# Nanobody variants against the Rhodohalobacter plasmid stabilization protein

Target, plasmid stabilization protein from Rhodohalobacter: MASREVIWTKTAAKQRRFILKYWVEKTGSSDFSLSLLYESEERIDQLLSHPYSGQKADYPDTRVLSLGHFSIFYKIIKNNIVITAFWDNRQDPKKLIKELRKEE

Starting nanobody, numbered sequentially along the chain: EVQLVESGGGQVETGGSLRLSCQASGSVSSIFLMAWFRQRPGKEREFVATISGRSGRTTYGSSVKGRFTISRDNAKSTVYLQMNSLKPEDTAVYYCYAMGGYSESWGQGTQVTVSS

In silico complex, binder last:
């Protein structure tokens, strides 16, 4: 039996990277961004044991985890966790739909 | 929503110590990260320290590492910043920060002044 893995789409990885870059620029160092990275990884790693623990999203075959004001969208594909978006909830929801469609 | 109230600021001589406190109230069970930031005169707000709400993992800014210690008391929903070996460059308004409860929150700030 193959073990479950977390797979990041290019879209979701870029979205998280932009958030981390924002905090590097705001604070002048990577230290706070590193703490955010660790928190996001820890939250996502919980899905390895509890893949269905995220709420069902209003998008087909997609679930969502909350991390503060961020939403982490994912699908379960062949027993793997595929992260499809890493989203700041303060953004326009029409942009979220466009980003999720990129990962169909 | 989370409210944050800071205390413990004041004036201290170079080499001295201070302990800041930040008490969280409201939706505290959803907080996944608490931090201290500071704003030195004429500078942008900068990172000081974080503590993870779940694991307790800590991270420090390079200018304070080894001198400052962040800690928490979950029973009191309080985070502390122990500041040792203080320097005039540590003079700043210190802000508590929390990420959680589907939002982020900032405290009002507490002034720390380190005299030479």
């Amino acid at each position: 039996m193959a073990s479950r893995e977390v797979i990041w789409t290019k879209t979701a990885a870029k979205q998280r990277r932009f958030i981390l870059k924002y905090w590097v620029e705001k604070t002048g160092s990577s230290d706070f961004s590193l703490s955010l990275l660790y928190e996001s990884e820890e939250r996502i790693d919980q899905l390895l044991s509890h893949p269905y623990s995220g709420q069902k999203a209003d998008y087909p075959d997609t679930r969502v985890l909350s991390l503060g004001h961020f939403s982490i969208f994912y699908k379960i594909i062949k027993n793997n966790i595929v992260i499809t978006a890493f989203w700041d909830n303060r953004q326009d929801p029409k942009k979220l739909i466009k980003e999720l469609r990129k990962e169909e | 929503e989370v409210q944050l109230v800071e205390s413990g600021g004041g004036q201290v001589e170079t080499g001295g110590s201070l302990r800041l406190s930040c008490q969280a109230s409201g939706s505290v069970s959803s907080i996944f990260l608490m931090a201290w930031f500071r704003q030195r005169p004429g500078k942008e707000r900068e990172f000081v320290a974080t503590i993870s709400g779940r694991s307790g993992r800590t991270t420090y800014g390079s200018s304070v590492k080894g001198r400052f210690t962040i800690s928490r008391d979950n029973a009191k929903s309080t985070v502390y910043l122990q500041m040792n070996s203080l320097k005039p460059e540590d003079t700043a308004v210190y802000y508590c920060y929390a990420m959680g409860g589907y939002s982020e929150s900032w405290g009002q700030g507490t002034q720390v002044t380190v005299s030479s």

None of these nanobodies has been made or tested in a laboratory; the structures and the effects on binding are all computed.

## The tip of CDR3

The first variant carried Y102K. In the template, the binder's Y102 sat near the tip of CDR3, only grazing S66, G68 and H69 of the target. The mutation was predicted to make the nanobody bind the target much worse. K102 could not be placed with any confidence, so its contacts are unknown. One plausible reason is charge: lysine added a positive group to a region where the target already has R90.

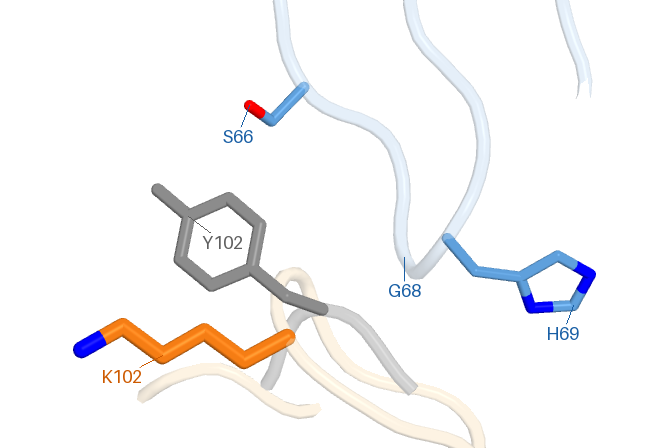
Y102K laid onto the earlier design's pose, near target residues S66, G68 and H69, with the old side chain in gray, the new one in orange and the target in blue. In every panel, a dashed line is a polar contact in that particular model; the description keeps to bonds found in a majority of the models.

## CDR2 and CDR1 around E39

The next variant, again built on the starting design, carried S52R. S52 lies in CDR2, where it hydrogen-bonded to the target's E39. With arginine there, the binder was expected to grip the target far more loosely than the template did. The model gave no reliable placement for R52. Arginine could in principle attract E39, but it is much larger than serine, and its bulk probably did not fit.

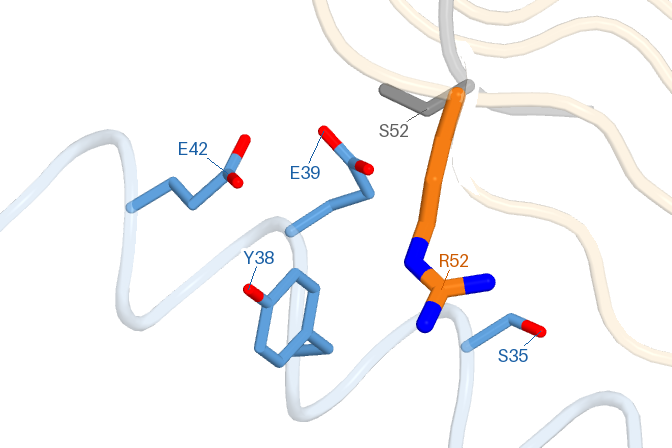
S52R in CDR2, with target residues S35, Y38, E39 and E42.

F32Y changed a CDR1 residue. The binder's F32 packed against E39, L67 and G68 of the target (which has an F32 of its own). Predicted engagement of the target by the F32Y variant waned severely, and Y32 had no trustworthy pose. The two side chains differ only by a hydroxyl, so the likely problem was a polar group added to a ring that packs partly on a greasy surface.

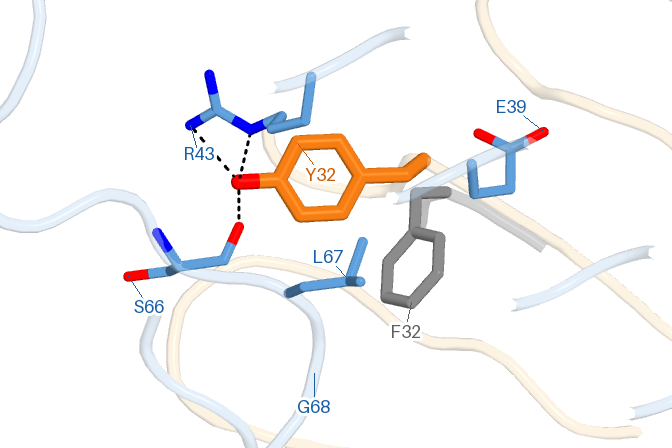
F32Y in CDR1, with target residues E39, R43, S66, L67 and G68.

R54D reversed a charge in CDR2. R54 had come close to the target's E42 and Q46 without settling firmly on either. The R54D variant was judged likely to bind the target far less avidly than the template. D54 could not be positioned dependably, but an acid brought near E42 would be expected to meet repulsion.

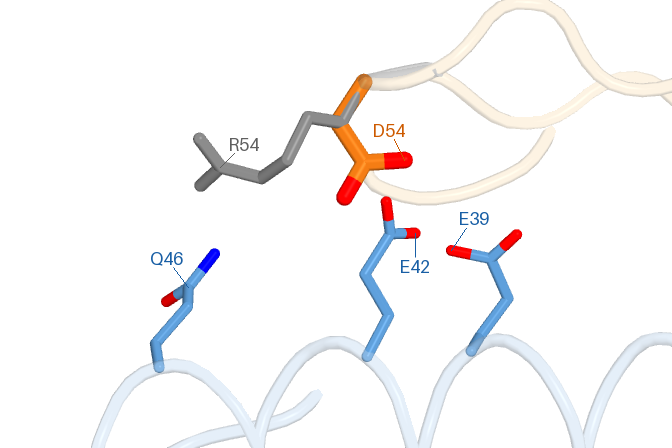
R54D laid onto the earlier design's pose, near target residues E39, E42 and Q46.

## G100 and M99 in CDR3, S52 and S55 in CDR2

G100L put a large greasy side chain on a CDR3 glycine that had only brushed the target's G68. The mutation was predicted to make the nanobody bind the target no differently, so the template stayed as it was. Here a pose could be read. L100 formed a backbone-to-backbone hydrogen bond with H69, M99 packed on G68, Y102 packed on N89, and the backbone of G101 hydrogen-bonded to N89. In exchange, L33 lost its packing on E39, and T50 lost its packing on F32 and S35. The gains and losses may simply have offset each other.

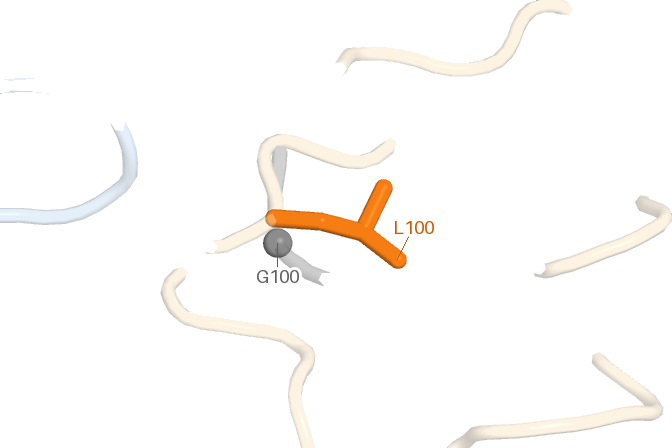
G100L, with the old binder laid onto the new pose; no target residue is close enough to be drawn.

The next variant kept that leucine and added a neighboring change: M99V/G100L. In the template, M99 packed on the target's L36 and F70. Once both mutations were made, the binder was predicted to hold the target far more loosely than the template did, with no dependable pose for either residue. G100L alone had been neutral, so the extra loss points to M99V, at least in the presence of L100. Valine is shorter than methionine and probably fills the greasy site less well.

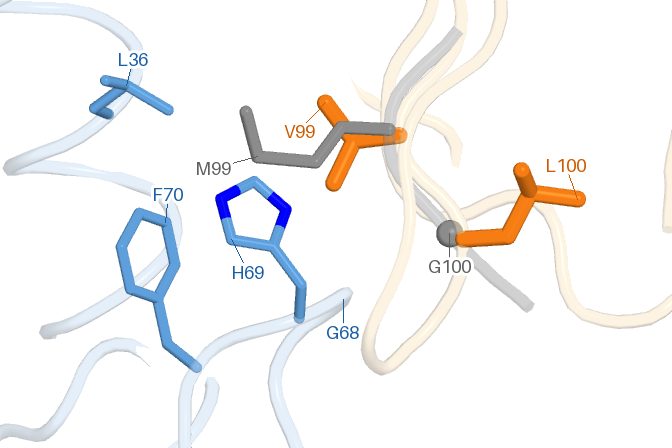
M99V/G100L laid onto the earlier design's pose, near target residues L36, G68, H69 and F70.

S52Y/S55H enlarged two CDR2 serines. S52 hydrogen-bonded to E39, while S55 merely came near E42. Predicted engagement of the target by this variant dropped sharply, and neither new side chain could be placed with confidence. Extra bulk is a reasonable suspect, as it was for S52R, but the pair does not show which mutation mattered more.

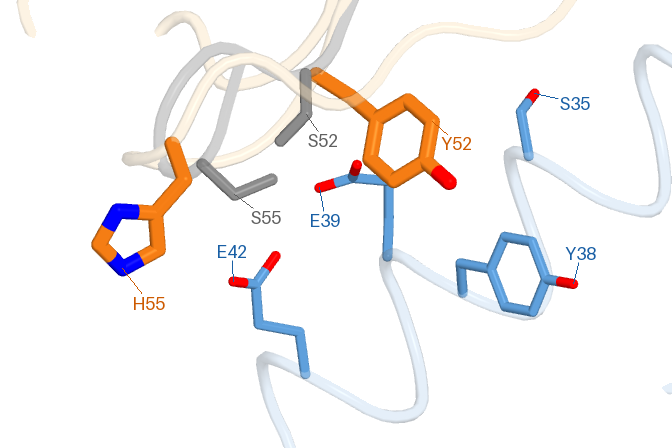
S52Y/S55H laid onto the earlier design's pose, near target residues S35, Y38, E39 and E42.

G100E returned to the CDR3 glycine beside G68, this time with an acid. The variant was judged likely to bind the target less avidly than the template, a plain loss rather than a drastic one. E100 had no reliable pose. Leucine is of similar size and was tolerated here, so the charge is a likelier culprit than the bulk.

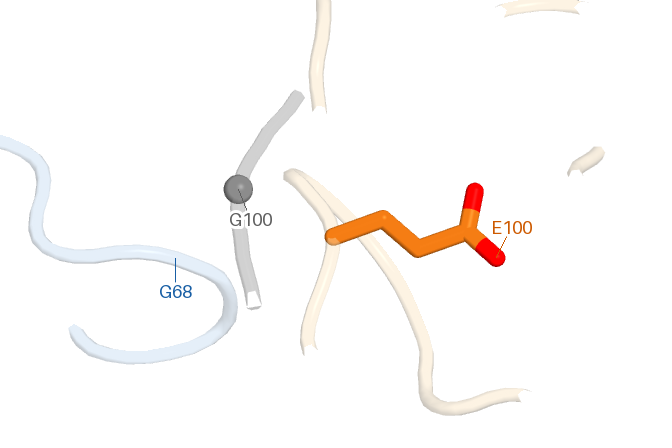
G100E in CDR3, with target residue G68.

## R57 in CDR2

R57K was a conservative swap at a busy position: R57 packed on the target's Y38 and formed a salt bridge with E39. The mutation was nonetheless predicted to make the nanobody bind the target much worse, and K57 could not be placed reliably. Lysine keeps the positive charge but lacks arginine's broad, flat end group, which suggests that charge alone is not enough here.

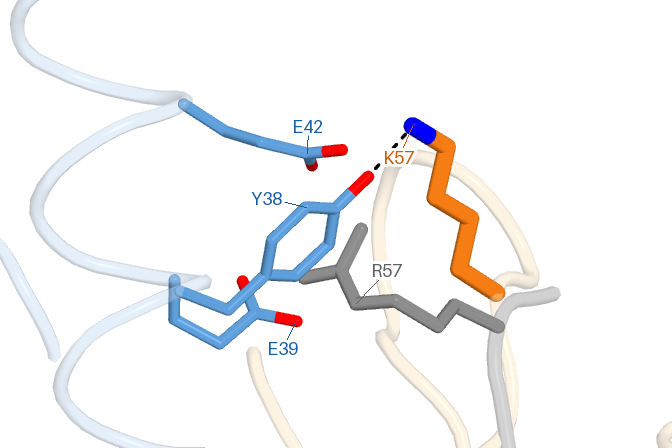
R57K in CDR2, with target residues Y38, E39 and E42.

R57A removed both the charge and most of the side chain from the same position. With alanine there, the binder was expected to grip the target far more loosely than the template did. No trustworthy pose emerged. Alanine can neither pair with E39 nor cover Y38 as arginine did, which is consistent with the loss.

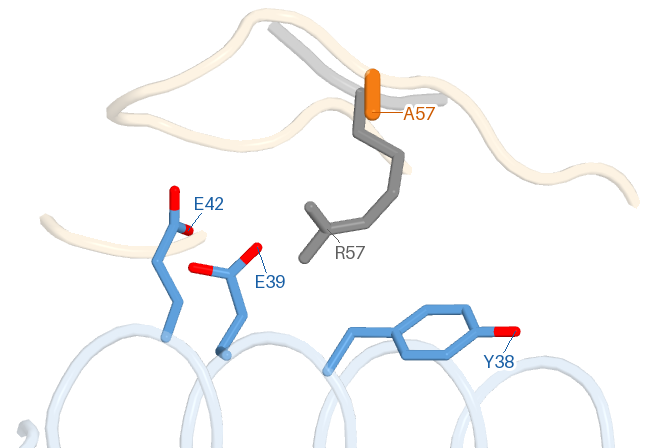
R57A laid onto the earlier design's pose, near target residues Y38, E39 and E42.

## CDR3 tip and CDR1

Y102V/S103A trimmed two neighbors at the CDR3 tip. Y102 grazed S66, G68 and H69, and S103 grazed H69. Predicted engagement of the target persisted essentially unchanged, and the template was kept. V102 now lay lightly against H69 and R90, and A103 stayed near H69. The tyrosine ring was probably contributing little, which would make the added charge, rather than the lost ring, the likelier fault in Y102K.

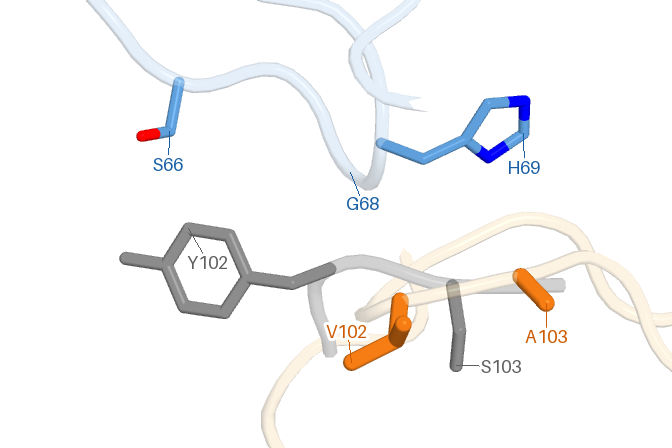
Y102V/S103A in CDR3, with target residues S66, G68 and H69.

F32I/L33P altered two adjacent CDR1 residues. The binder's F32 packed on E39, L67 and G68, while L33 packed on the target's F32 and on E39. The double variant was judged likely to bind the target far less avidly than the template, and neither residue had a dependable pose. Isoleucine gives up the aromatic ring, and proline restricts the backbone; either could be harmful, and the pair does not separate them.

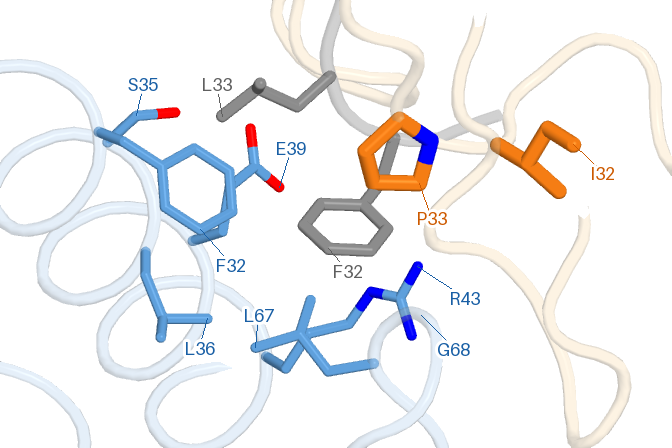
F32I/L33P in CDR1, with target residues F32, S35, L36, E39, R43, L67 and G68.

Y102N/S103G went back to the CDR3 tip and its light contacts with S66, G68 and H69. Together the two mutations were predicted to make the nanobody bind the target better, so both were carried into the template. N102 made no steady contact, and G103 only skimmed H69 and R90. The visible gains lay elsewhere: the binder's F32 now also packed on L36 and F70, and M99 reached W23 while losing F70. A smaller, more flexible tip may have let the greasy residues settle, though the two mutations were not tested separately.

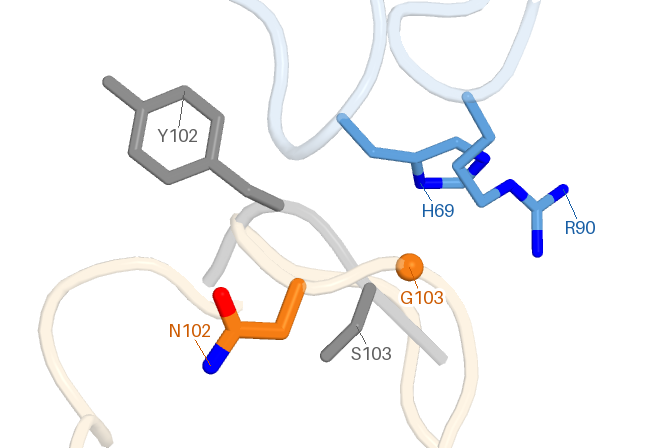
Y102N/S103G, with the old binder laid onto the new pose, near target residues H69 and R90.

## CDR2 serines, the CDR3 core and L33

S52Q/S55Y was built on the N102/G103 template, in which S52 hydrogen-bonded to E39 and S55 to E42. Once the two serines were replaced, the binder was predicted to grip the target far more loosely than the template did. Neither new side chain had a reliable pose. Both are larger than serine and may crowd this acidic patch, but their separate effects are unknown.

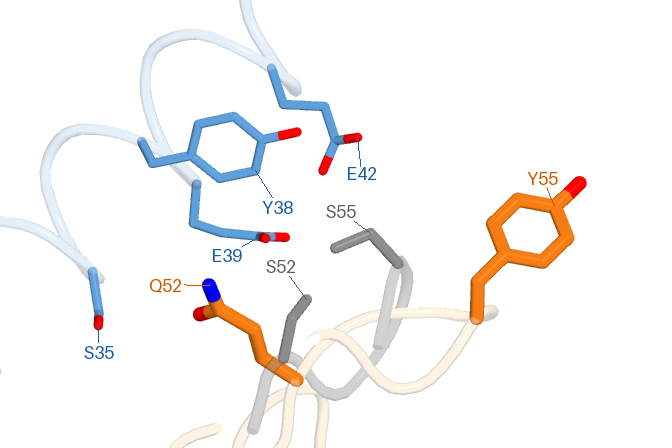
S52Q/S55Y in CDR2, with target residues S35, Y38, E39 and E42.

Y97S replaced a CDR3 tyrosine that packed on the target's W23 and F32. Predicted engagement of the target intensified, and S97 joined N102 and G103 in the template. The serine itself made no steady contact. Around it, L33 packed on S35, A35 packed on the target's F32, and T50 hydrogen-bonded to S35, while M99 lost its contact with H69. Removing the bulky ring may have made room for these neighbors to close in.

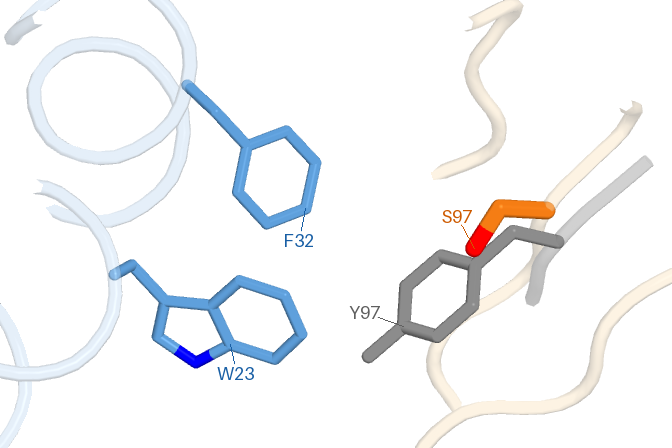
Y97S in CDR3, with target residues W23 and F32.

M99I tested the CDR3 methionine, which in this template packed on W23, F32, L36 and, once again, F70. The variant was judged likely to bind the target far less avidly than the template. I99 still packed on W23 and F32 but no longer on L36 or F70. Isoleucine is shorter and branched, so it probably cannot span the whole greasy site.

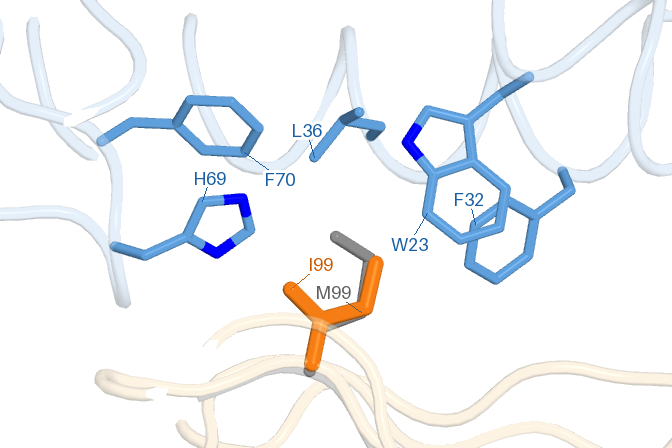
M99I in CDR3, with target residues W23, F32, L36, H69 and F70.

L33D/S55T combined a CDR1 change with a CDR2 change. L33 packed on F32, S35, L36 and E39 of the target, and S55 hydrogen-bonded to E42. The pair was predicted to make the nanobody bind the target much worse, and no confident placement was found for either residue. An acid facing greasy residues and E39 is an obvious concern, but S55T was not tested alone.

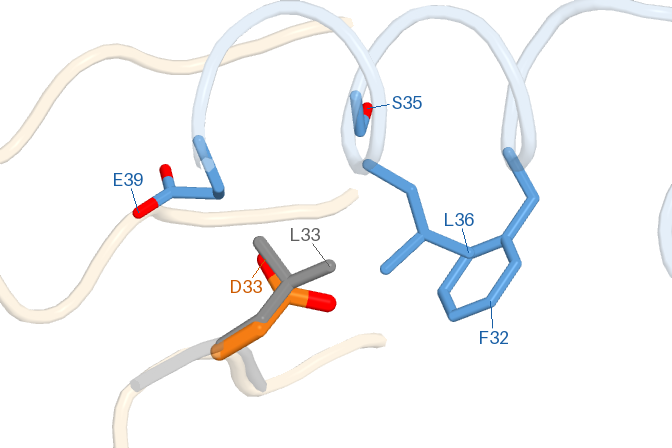
L33D in CDR1 laid onto the earlier design's pose, near target residues F32, S35, L36 and E39.

The best design overall was therefore the template carrying Y97S/Y102N/S103G. It was predicted to bind far better than the starting nanobody, with moderate confidence in its modelled interface.

Final nanobody: EVQLVESGGGQVETGGSLRLSCQASGSVSSIFLMAWFRQRPGKEREFVATISGRSGRTTYGSSVKGRFTISRDNAKSTVYLQMNSLKPEDTAVYYCSAMGGNGESWGQGTQVTVSS

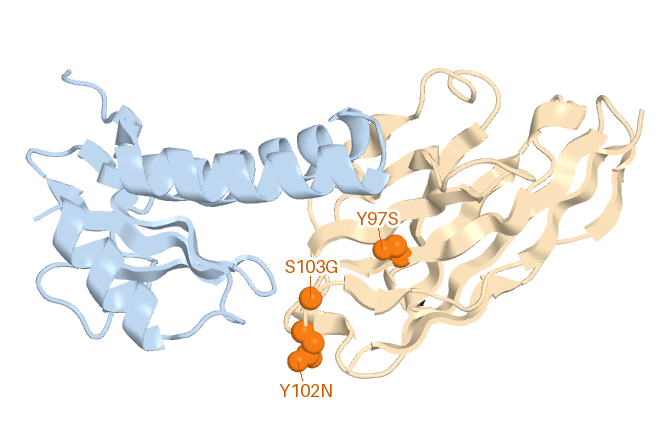
The whole final complex, with the target in pale blue, the binder in pale orange and the side chains that differ from the start as orange spheres.

## What this target wants from a binder

The predictions favor a greasy center flanked by charge pairs. On the binder, F32, L33 and M99 cover the target's F32, L36 and F70, with M99 also reaching W23. Position 32 appears to need an unmodified phenylalanine. Position 99 favors the long, flexible methionine over shorter, branched side chains. Position 33 seems to suit leucine, although its replacements were tried only alongside other mutations.

Next to this center, the target presents E39 and E42. The predictions favor arginine at 57, where neither lysine nor alanine sufficed, and a small serine at 52. Serine at 55 also looks suitable, but it was never varied alone. An acid at 54 is best avoided. On the other side, E104 forms modelled salt bridges with K26 and R90; it was never varied, so its importance is inferred from contacts alone.

The rest of CDR3 appears to work best when it stays out of the way. Serine was preferred to tyrosine at 97, and the asparagine and glycine pair did well at 102 and 103. Lysine at 102 and glutamate at 100 are best avoided, while leucine at 100 brought no predicted benefit.